The target is a MarR family winged helix-turn-helix transcriptional regulator from an unclassified Bartonella. Its modelled binding site spans helices, strands and connecting loops, and the binder is a 116-residue nanobody.

Target sequence: MPDRQGLLKKLQTTSRFLRTALAQELQKEGLYPGQDNVLLALSLKGELTLGQLAHELDVRPPTITKTILRLANQGFVEKNTSTEDQRQSFVSLTSKGLNIVNRLQTHLNAIEKTALNDVSNDEITILTELLQRIERNLA

Starting nanobody: EVQLQASGGGLVQAGGSLRLSCAASRSIFRDKVLGWYRQAPGKQRELVASISPRGKAVYPDSVKGRFAISRDNAENTVYLQMNSLKPEDTAVYYCNTPIPSLLDFWGQGTQVTVSS

Computed backbone of the complex, before any changes:
């Protein structure tokens, strides 16, 4: 009989280990936790308003405003006024921001390679499907 | 499952141009950021162009000014115009939605070879 409570606890522990490994890689790029989420969200969505970013990342508006200001000062993002609605501003990646997303992807891939050492492709496929199912059940 | 199918690659001399295309189903294409990626031998796959549903394009410095991404929402097709090609642009090129990991499935890419 599989230990279902032990499995859920293992998922929490694994997530913590991954978060720690990610934080170490973010430091190499001069990024703090949270900045990576904004950069990745923009790479996935292209451009987002501050409100959309707050919603997408499930954070409060003052938090996202501070994060965007910091990223803009670092040259990773920019605000652009909509040509169709001048009151609406979108945040998007700069070329420098896209460069750091590419490097961040390299670090994430290295973490995955390390974490999945001695895990077969079939096992990865099954695990991925199971995690997606769990996510849908909890959503 | 196979994501998107890129085509239009080939052999070209340095300084030359190529235009890649990638067709998708409406469900994969609609309201998504689309991107072109490349992978040279021994290197990690990298994003070289992205375009938002509203047409905002972003490029890394290595190709900015030389590559142009565009999308045709009526034909569910994304294009990559590559100009002033360099031997360093030699790679297999892929189109996809933004993909954060090695675990995502990629379609077959199209080989671009730039000779000196």
């Amino acid at each position: 009989m599989p230990d279902r409570q032990g499995l859920l606890k293992k998922l929490q522990t694994t997530s913590r280990f991954l978060r720690t490994a990610l934080a170490q890689e973010l430091q190499k790029e001069g990024l703090y936790p949270g900045q990576d989420n904004v950069l990745l969200a923009l790479s996935l969505k292209g451009e987002l308003t501050l409100g959309q970013l707050a919603h997408e990342l499930d954070v409060r508006p003052p938090t996202i405003t501070k994060t965007i200001l910091r990223l803009a000062n670092q040259g990773f993002v920019e605000k652009n006024t909509s040509t169709e609605d001048q009151r609406q501003s979108f945040v998007s990646l700069t070329s420098k921001g896209l460069n750091i997303v590419n490097r961040l992807q390299t670090h994430l891939n290295a973490i995955e390679k390390t974490a999945l050492n001695d895990v077969s492709n079939d096992e990865i496929t099954i695990l991925t499907e199971l995690l997606q199912r769990i996510e849908r059940n909890l959503a | 499952e196979v994501q998107l199918q890129a085509s239009g690659g080939g052999l070209v001399q340095a300084g030359g141009s190529l235009r890649l295309s990638c067709a998708a189903s409406r469900s994969i294409f609609r309201d998504k950021v689309l991107g072109w990626y490349r992978q040279a031998p021994g290197k990690q796959r990298e994003l070289v162009a992205s375009i938002s549903p509203r047409g905002k394009a972003v490029y890394p410095d290595s190709v900015k000014g030389r590559f142009a991404i565009s999308r045709d929402n009526a034909e569910n097709t994304v294009y990559l115009q590559m100009n002033s090609l360099k031997p360093e642009d030699t790679a297999v090129y892929y189109c996809n939605t933004p993909i954060p990991s090695l675990l995502d499935f990629w379609g077959q890419g199209t080989q671009v070879t730039v000779s000196s």

All structures and effects on binding here are computed predictions, not measurements. Numbering is sequential along each chain rather than by an antibody scheme, and residues are the binder's unless marked as the target's.

Q: Does p.Lys56Arg make the binder stick better?

A: No, predicted binding stays roughly where it was. In CDR2, arginine keeps lysine's positive charge, salt bridge to target Glu78 and contact with target Glu47. Added packing and hydrogen bonding with target Ser92 bring no evident benefit, so the starting design remains the current lead.

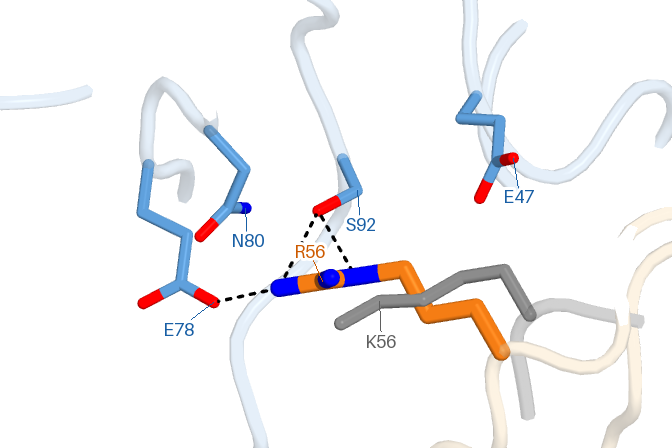
Close-up of p.Lys56Arg, old side chain gray and new orange, with target Glu47, Glu78, Asn80 and Ser92 in blue. Each close-up shows one of several predicted models, with close polar atoms joined by dashes; a bond that most other predictions lack is treated as absent in the text.

Q: Should p.Val58Ile, p.Pro98Gly and p.Leu102Val go into affinity maturation?

A: Optional; predicted binding seems unaffected, and they are left out. In CDR2, the larger Ile58 reaches target Leu93 as well as Leu98. In CDR3, Gly98 gives up most of proline's packing against target Ser43 and Leu44, while Val102 keeps the backbone hydrogen bond to target Glu112. Elsewhere, Val33 gains contact with target Ser43 and Arg54 loses its salt bridge to target Glu47. Gains and losses may cancel.

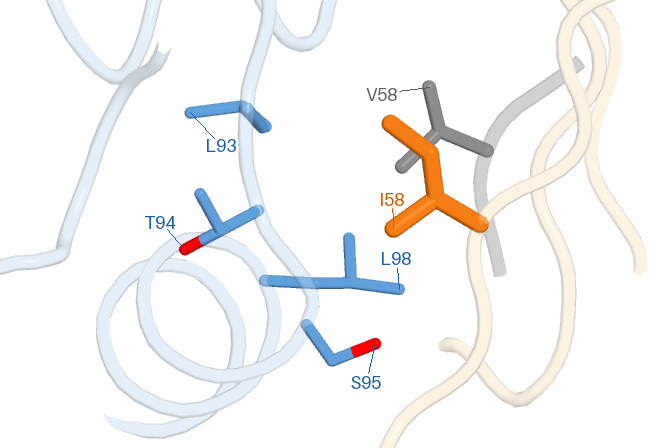
Close-up of p.Val58Ile with target Leu93, Thr94, Ser95 and Leu98.

Q: Is binding impaired by p.Pro100Gln?

A: No, it is predicted to be preserved. This CDR3 position loses its backbone hydrogen bond to target Gln105, which apparently contributes little. The current lead stands.

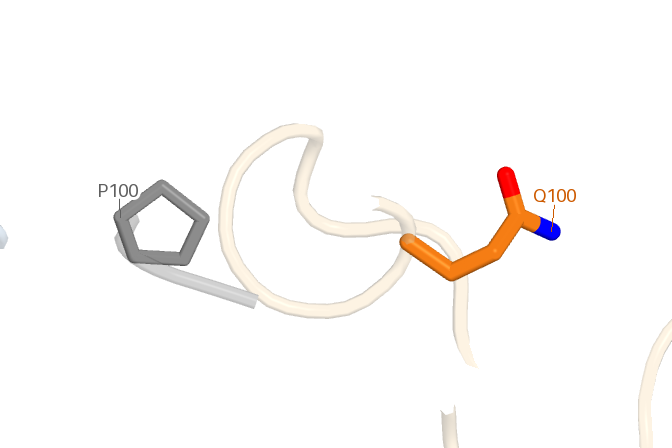
Close-up of p.Pro100Gln, with the old binder overlaid on the new pose.

Q: Are p.Lys56Asn, p.Pro100Glu and p.Leu103His together a help, a hindrance or neither?

A: Neither, by prediction, and they are not kept. Short, neutral Asn56 loses the salt bridge to target Glu78, Glu100 the backbone bond to target Gln105, and His103 the packing against target Ile124. Val33 also leaves target Leu44. These contacts appear dispensable here.

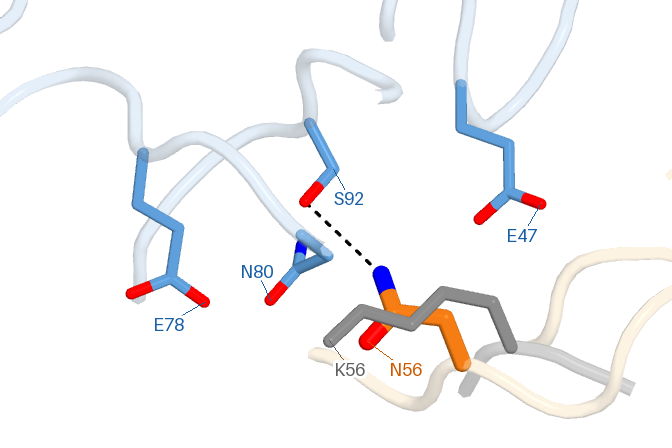
Close-up of p.Lys56Asn with target Glu47, Glu78 and Ser92.

Q: Do p.Tyr59Arg, p.Pro98Asp and p.Leu103Glu improve the binder's grip?

A: No, predicted binding worsens, and they are dropped. In the current lead, Tyr59's backbone bonds to target Ser95, Pro98 rests against target Ser43 and Leu44, and Leu103 meets target Ile124. New charges may suit these partly nonpolar surroundings poorly, but the mutant cannot be placed reliably.

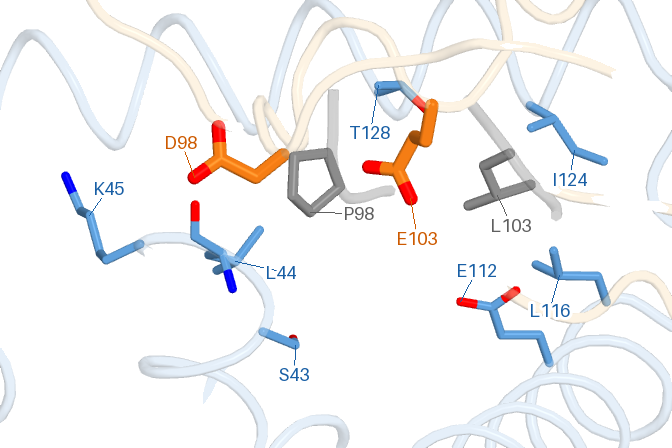
Overlay of p.Pro98Asp and p.Leu103Glu on the earlier pose, with target Ser43, Leu44 and Ile124.

Q: Should p.Val58Arg be carried forward?

A: No; it is predicted to undermine binding. Valine sits against target Leu98. Arginine's own contacts are uncertain, but a long, charged side chain is probably a poor match for that hydrophobic spot.

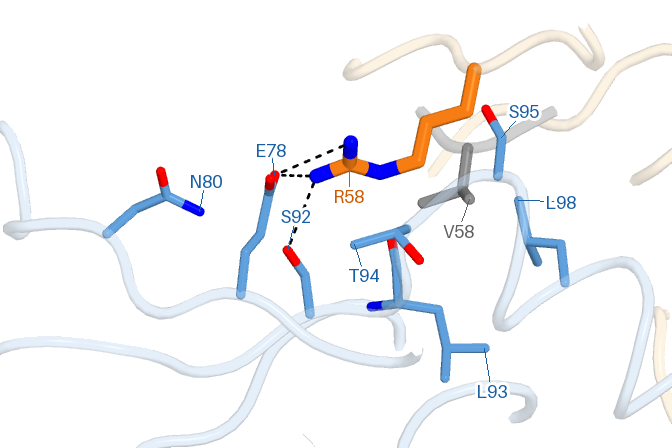
Close-up of p.Val58Arg with target Leu93, Ser95 and Leu98.

Q: Is binding impaired by p.Val33Asn, p.Ile99Pro and p.Leu102Pro?

A: Not at all; predicted binding is enhanced, and this mutant becomes the current lead. In CDR1, Asn33 keeps valine's packing against target Leu44 and Lys45, adds target Gly46, and uses its amide to hydrogen-bond to the backbone of target Ser43. Pro99 trades a glancing contact with target Gln105 for packing against target Leu44, while Pro102 loses the backbone bond to target Glu112. A closer fit around target Leu44 may explain the gain, though no single substitution can be credited.

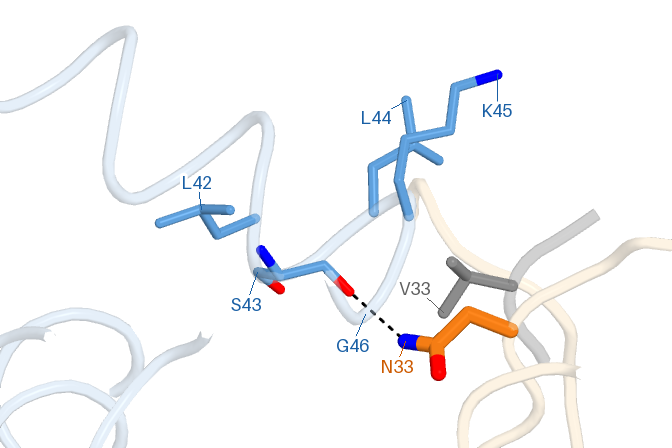
Close-up of p.Val33Asn with target Ser43, Leu44, Lys45 and Gly46.

Q: What is the verdict on p.Ser52Tyr, p.Val58Thr and p.Pro102Ser?

A: A major hindrance to predicted binding, so they are discarded. Ser52 in CDR2 lies against target Gly46 and hydrogen-bonds to target Glu47, Val58 contacts target Leu93 and Leu98, and Pro102 only grazes target Glu112. No dependable complex emerges for the mutant. Tyrosine may crowd the target loop, and threonine may be too polar for the leucines.

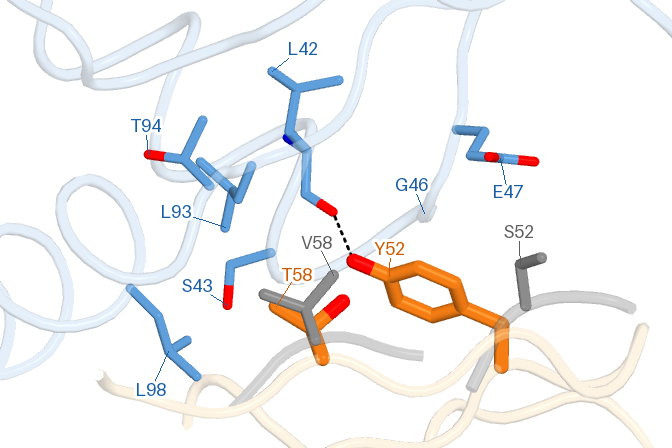
Close-up of p.Ser52Tyr and p.Val58Thr with target Gly46, Glu47, Leu93 and Leu98.

Q: Does p.Arg30Ser make the binder stick better?

A: Yes, it improves predicted binding and joins the current lead. Neither residue at this CDR1 position touches the target consistently, so contacts do not explain the gain.

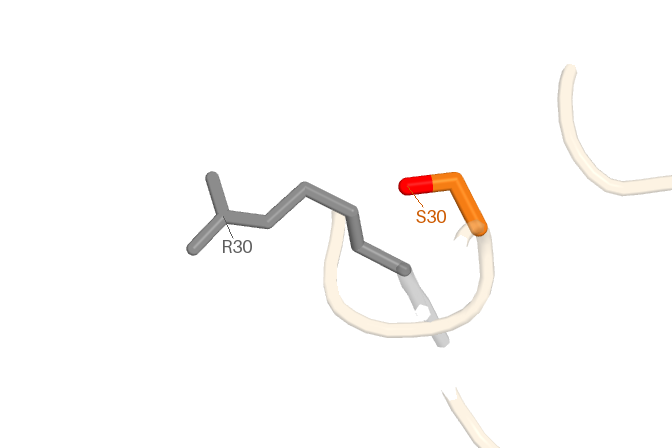
Close-up of p.Arg30Ser, with no target residue near enough to draw.

Q: Should p.Ala57Thr, p.Pro100Ile and p.Leu103Gln go into affinity maturation?

A: Yes; they seem to boost modelled binding, and all enter the current lead. Positions 57 and 103 have no lasting target contact before or after, and Ile100 merely brushes target Leu44, where proline was packed. The contacts leave this improvement unexplained.

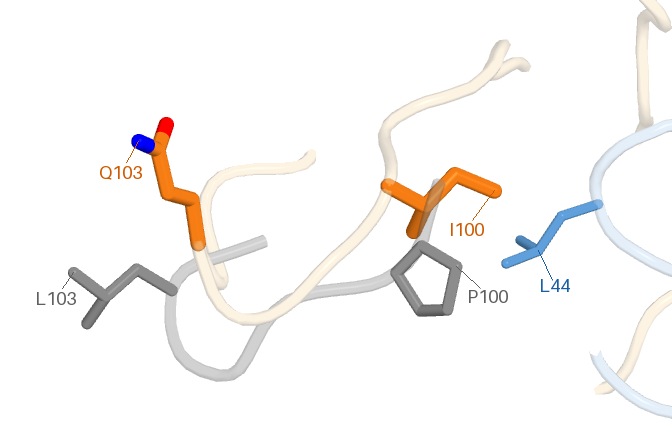
Close-up of p.Pro100Ile and p.Leu103Gln with target Leu44.

Q: Is binding impaired by p.Asn33Ala, p.Val58Asn and p.Tyr59Thr?

A: Yes, severely in the prediction, so the current lead stays. Ala33 still bonds to the backbone of target Leu44 but loses packing from target Leu44 through Gly46. Asn58 retains contact with target Leu98 but swaps packing against target Leu93 for hydrogen bonds to the backbone of target Leu93 and Thr94. Thr59 keeps the backbone bond to target Ser95, Lys64 loses its bond to that serine, and Asp31 gains a salt bridge to target Lys45. The new polar contacts apparently cannot replace what is lost.

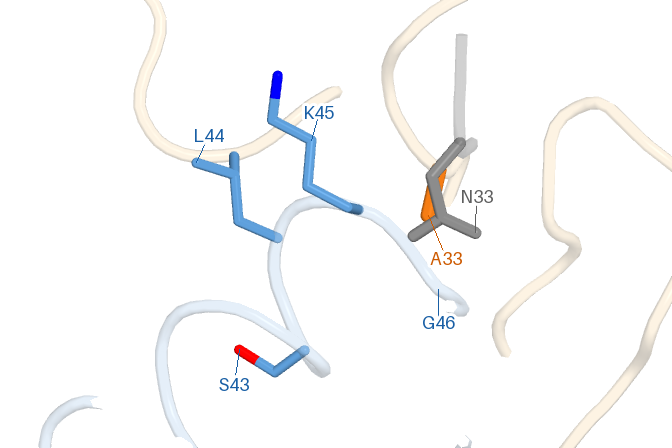
Close-up of p.Asn33Ala with target Ser43, Leu44, Lys45 and Gly46.

Q: Is p.Ser52Gly a help, a hindrance or neither?

A: A predicted hindrance, and it is not kept. Glycine loses serine's hydrogen bond and packing with target Glu47, suggesting that the small hydroxyl side chain matters. Added loop flexibility may also cost something.

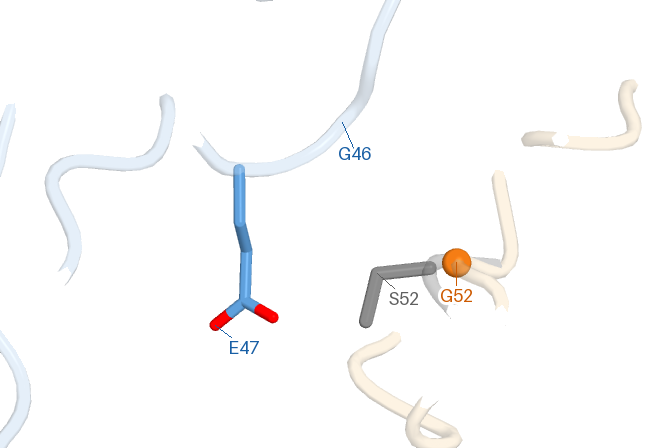
Close-up of p.Ser52Gly with target Gly46 and Glu47.

Q: Do p.Ser52Arg, p.Arg54Tyr and p.Tyr59Phe tighten binding?

A: No, predicted binding is far worse, and they are rejected. In the current lead, Ser52 and Arg54 both engage target Glu47, Arg54 leans on target Phe90, and Tyr59's backbone bonds to target Ser95. The mutant's placement is unresolved, but disruption around target Glu47 is plausible.

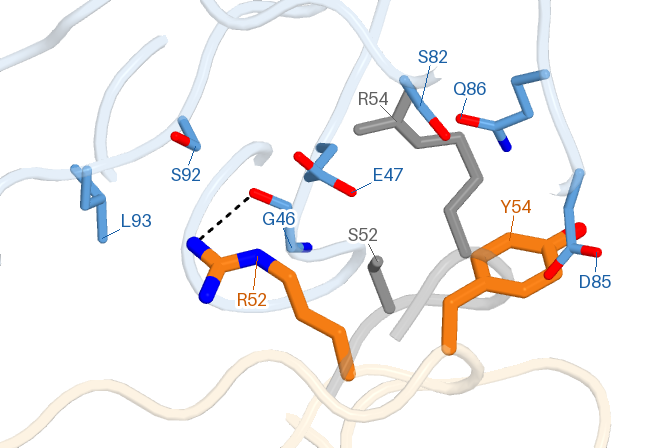
Close-up of p.Ser52Arg and p.Arg54Tyr with target Gly46, Glu47 and Ser82.

Q: Should p.Arg54Lys, p.Tyr59Phe and p.Pro98Ile be carried forward?

A: No; they are expected to undermine binding greatly. The original residues contact target Glu47 and Phe90, target Ser95, and target Leu44, respectively. Lysine keeps the charge but lacks arginine's flat guanidinium group, and losing proline may loosen CDR3. Without a trustworthy model of the complex, the cause stays open.

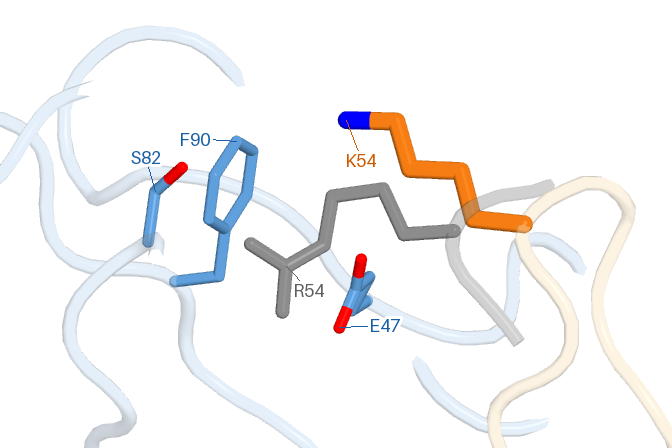
Close-up of p.Arg54Lys with target Glu47, Ser82 and Phe90.

Q: Is binding impaired by p.Val58Leu, p.Pro98Ile and p.Ile100Val?

A: Yes, predicted binding falls sharply, and the current lead holds. Val58 fits against target Leu93 and Leu98, while Pro98 and, faintly, Ile100 touch target Leu44. The new contacts cannot be assigned. Every replacement is hydrophobic, so shape or loop conformation may be responsible.

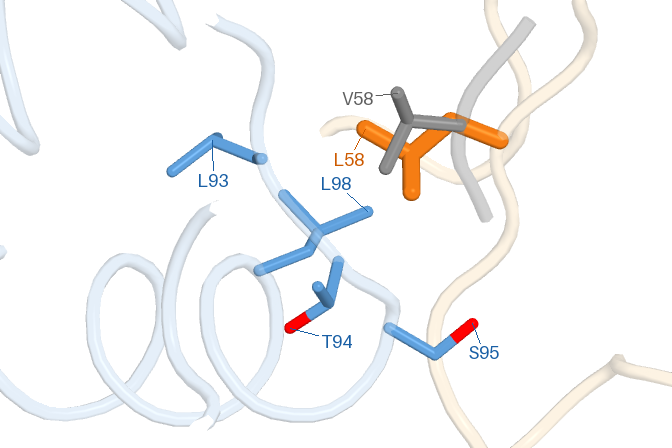
Close-up of p.Val58Leu with target Leu93 and Leu98.

Q: What is the verdict on p.Pro53Tyr, p.Arg54His and p.Ile100Leu?

A: A large predicted hindrance, so they are set aside. Pro53 makes no persistent contact and Ile100 only skims target Leu44, whereas Arg54 pairs with target Glu47 and contacts target Phe90. The mutant's binding mode is unclear; histidine may lack the necessary reach and charge, and removing proline may reshape CDR2.

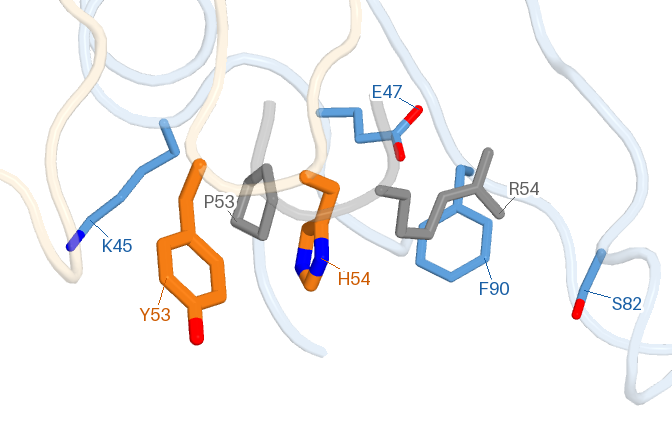
Close-up of p.Arg54His and p.Pro53Tyr with target Lys45, Glu47 and Phe90.

Q: Which design is best overall?

A: The one carrying p.Arg30Ser, p.Val33Asn, p.Ala57Thr, p.Ile99Pro, p.Pro100Ile, p.Leu102Pro and p.Leu103Gln. It is predicted to bind far better than the start, with moderate confidence in its interface.

Final sequence: EVQLQASGGGLVQAGGSLRLSCAASRSIFSDKNLGWYRQAPGKQRELVASISPRGKTVYPDSVKGRFAISRDNAENTVYLQMNSLKPEDTAVYYCNTPPISPQDFWGQGTQVTVSS

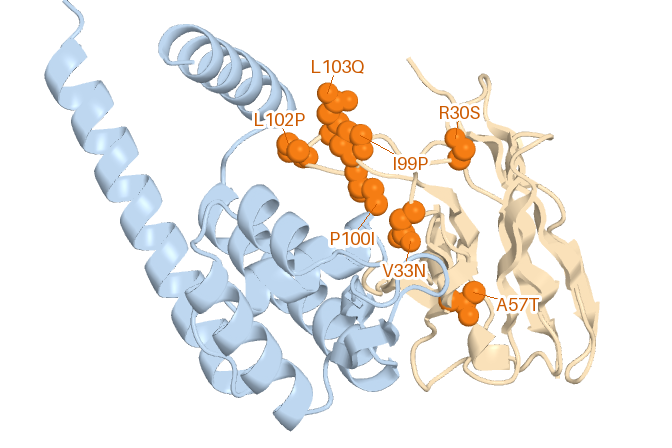
The final complex, target pale blue and binder pale orange, with side chains that differ from the start as orange spheres.

Q: What does this target want from a binder?

A: The predictions favor a small hydrogen-bonding serine at 52 for target Glu47 and a compact hydrophobic residue at 58, valine or perhaps isoleucine, for target Leu93 and Leu98. Combined substitutions also point, less directly, to Asn33 and Pro98 near target Leu44, and Arg54 against target Glu47 and Phe90. Tyr59's backbone and the unvaried framework residues Gln44, Glu46, Leu47, Pro60, Asp61 and Lys64 line the target helix from Ser95 to Asn109. Positions 56, 100 and 103 appear more forgiving.

The predictions disfavor glycine at 52 and arginine at 58, each tested alone. They also caution against combinations that put bulk at 52, replace Arg54, or place aspartate or isoleucine at 98.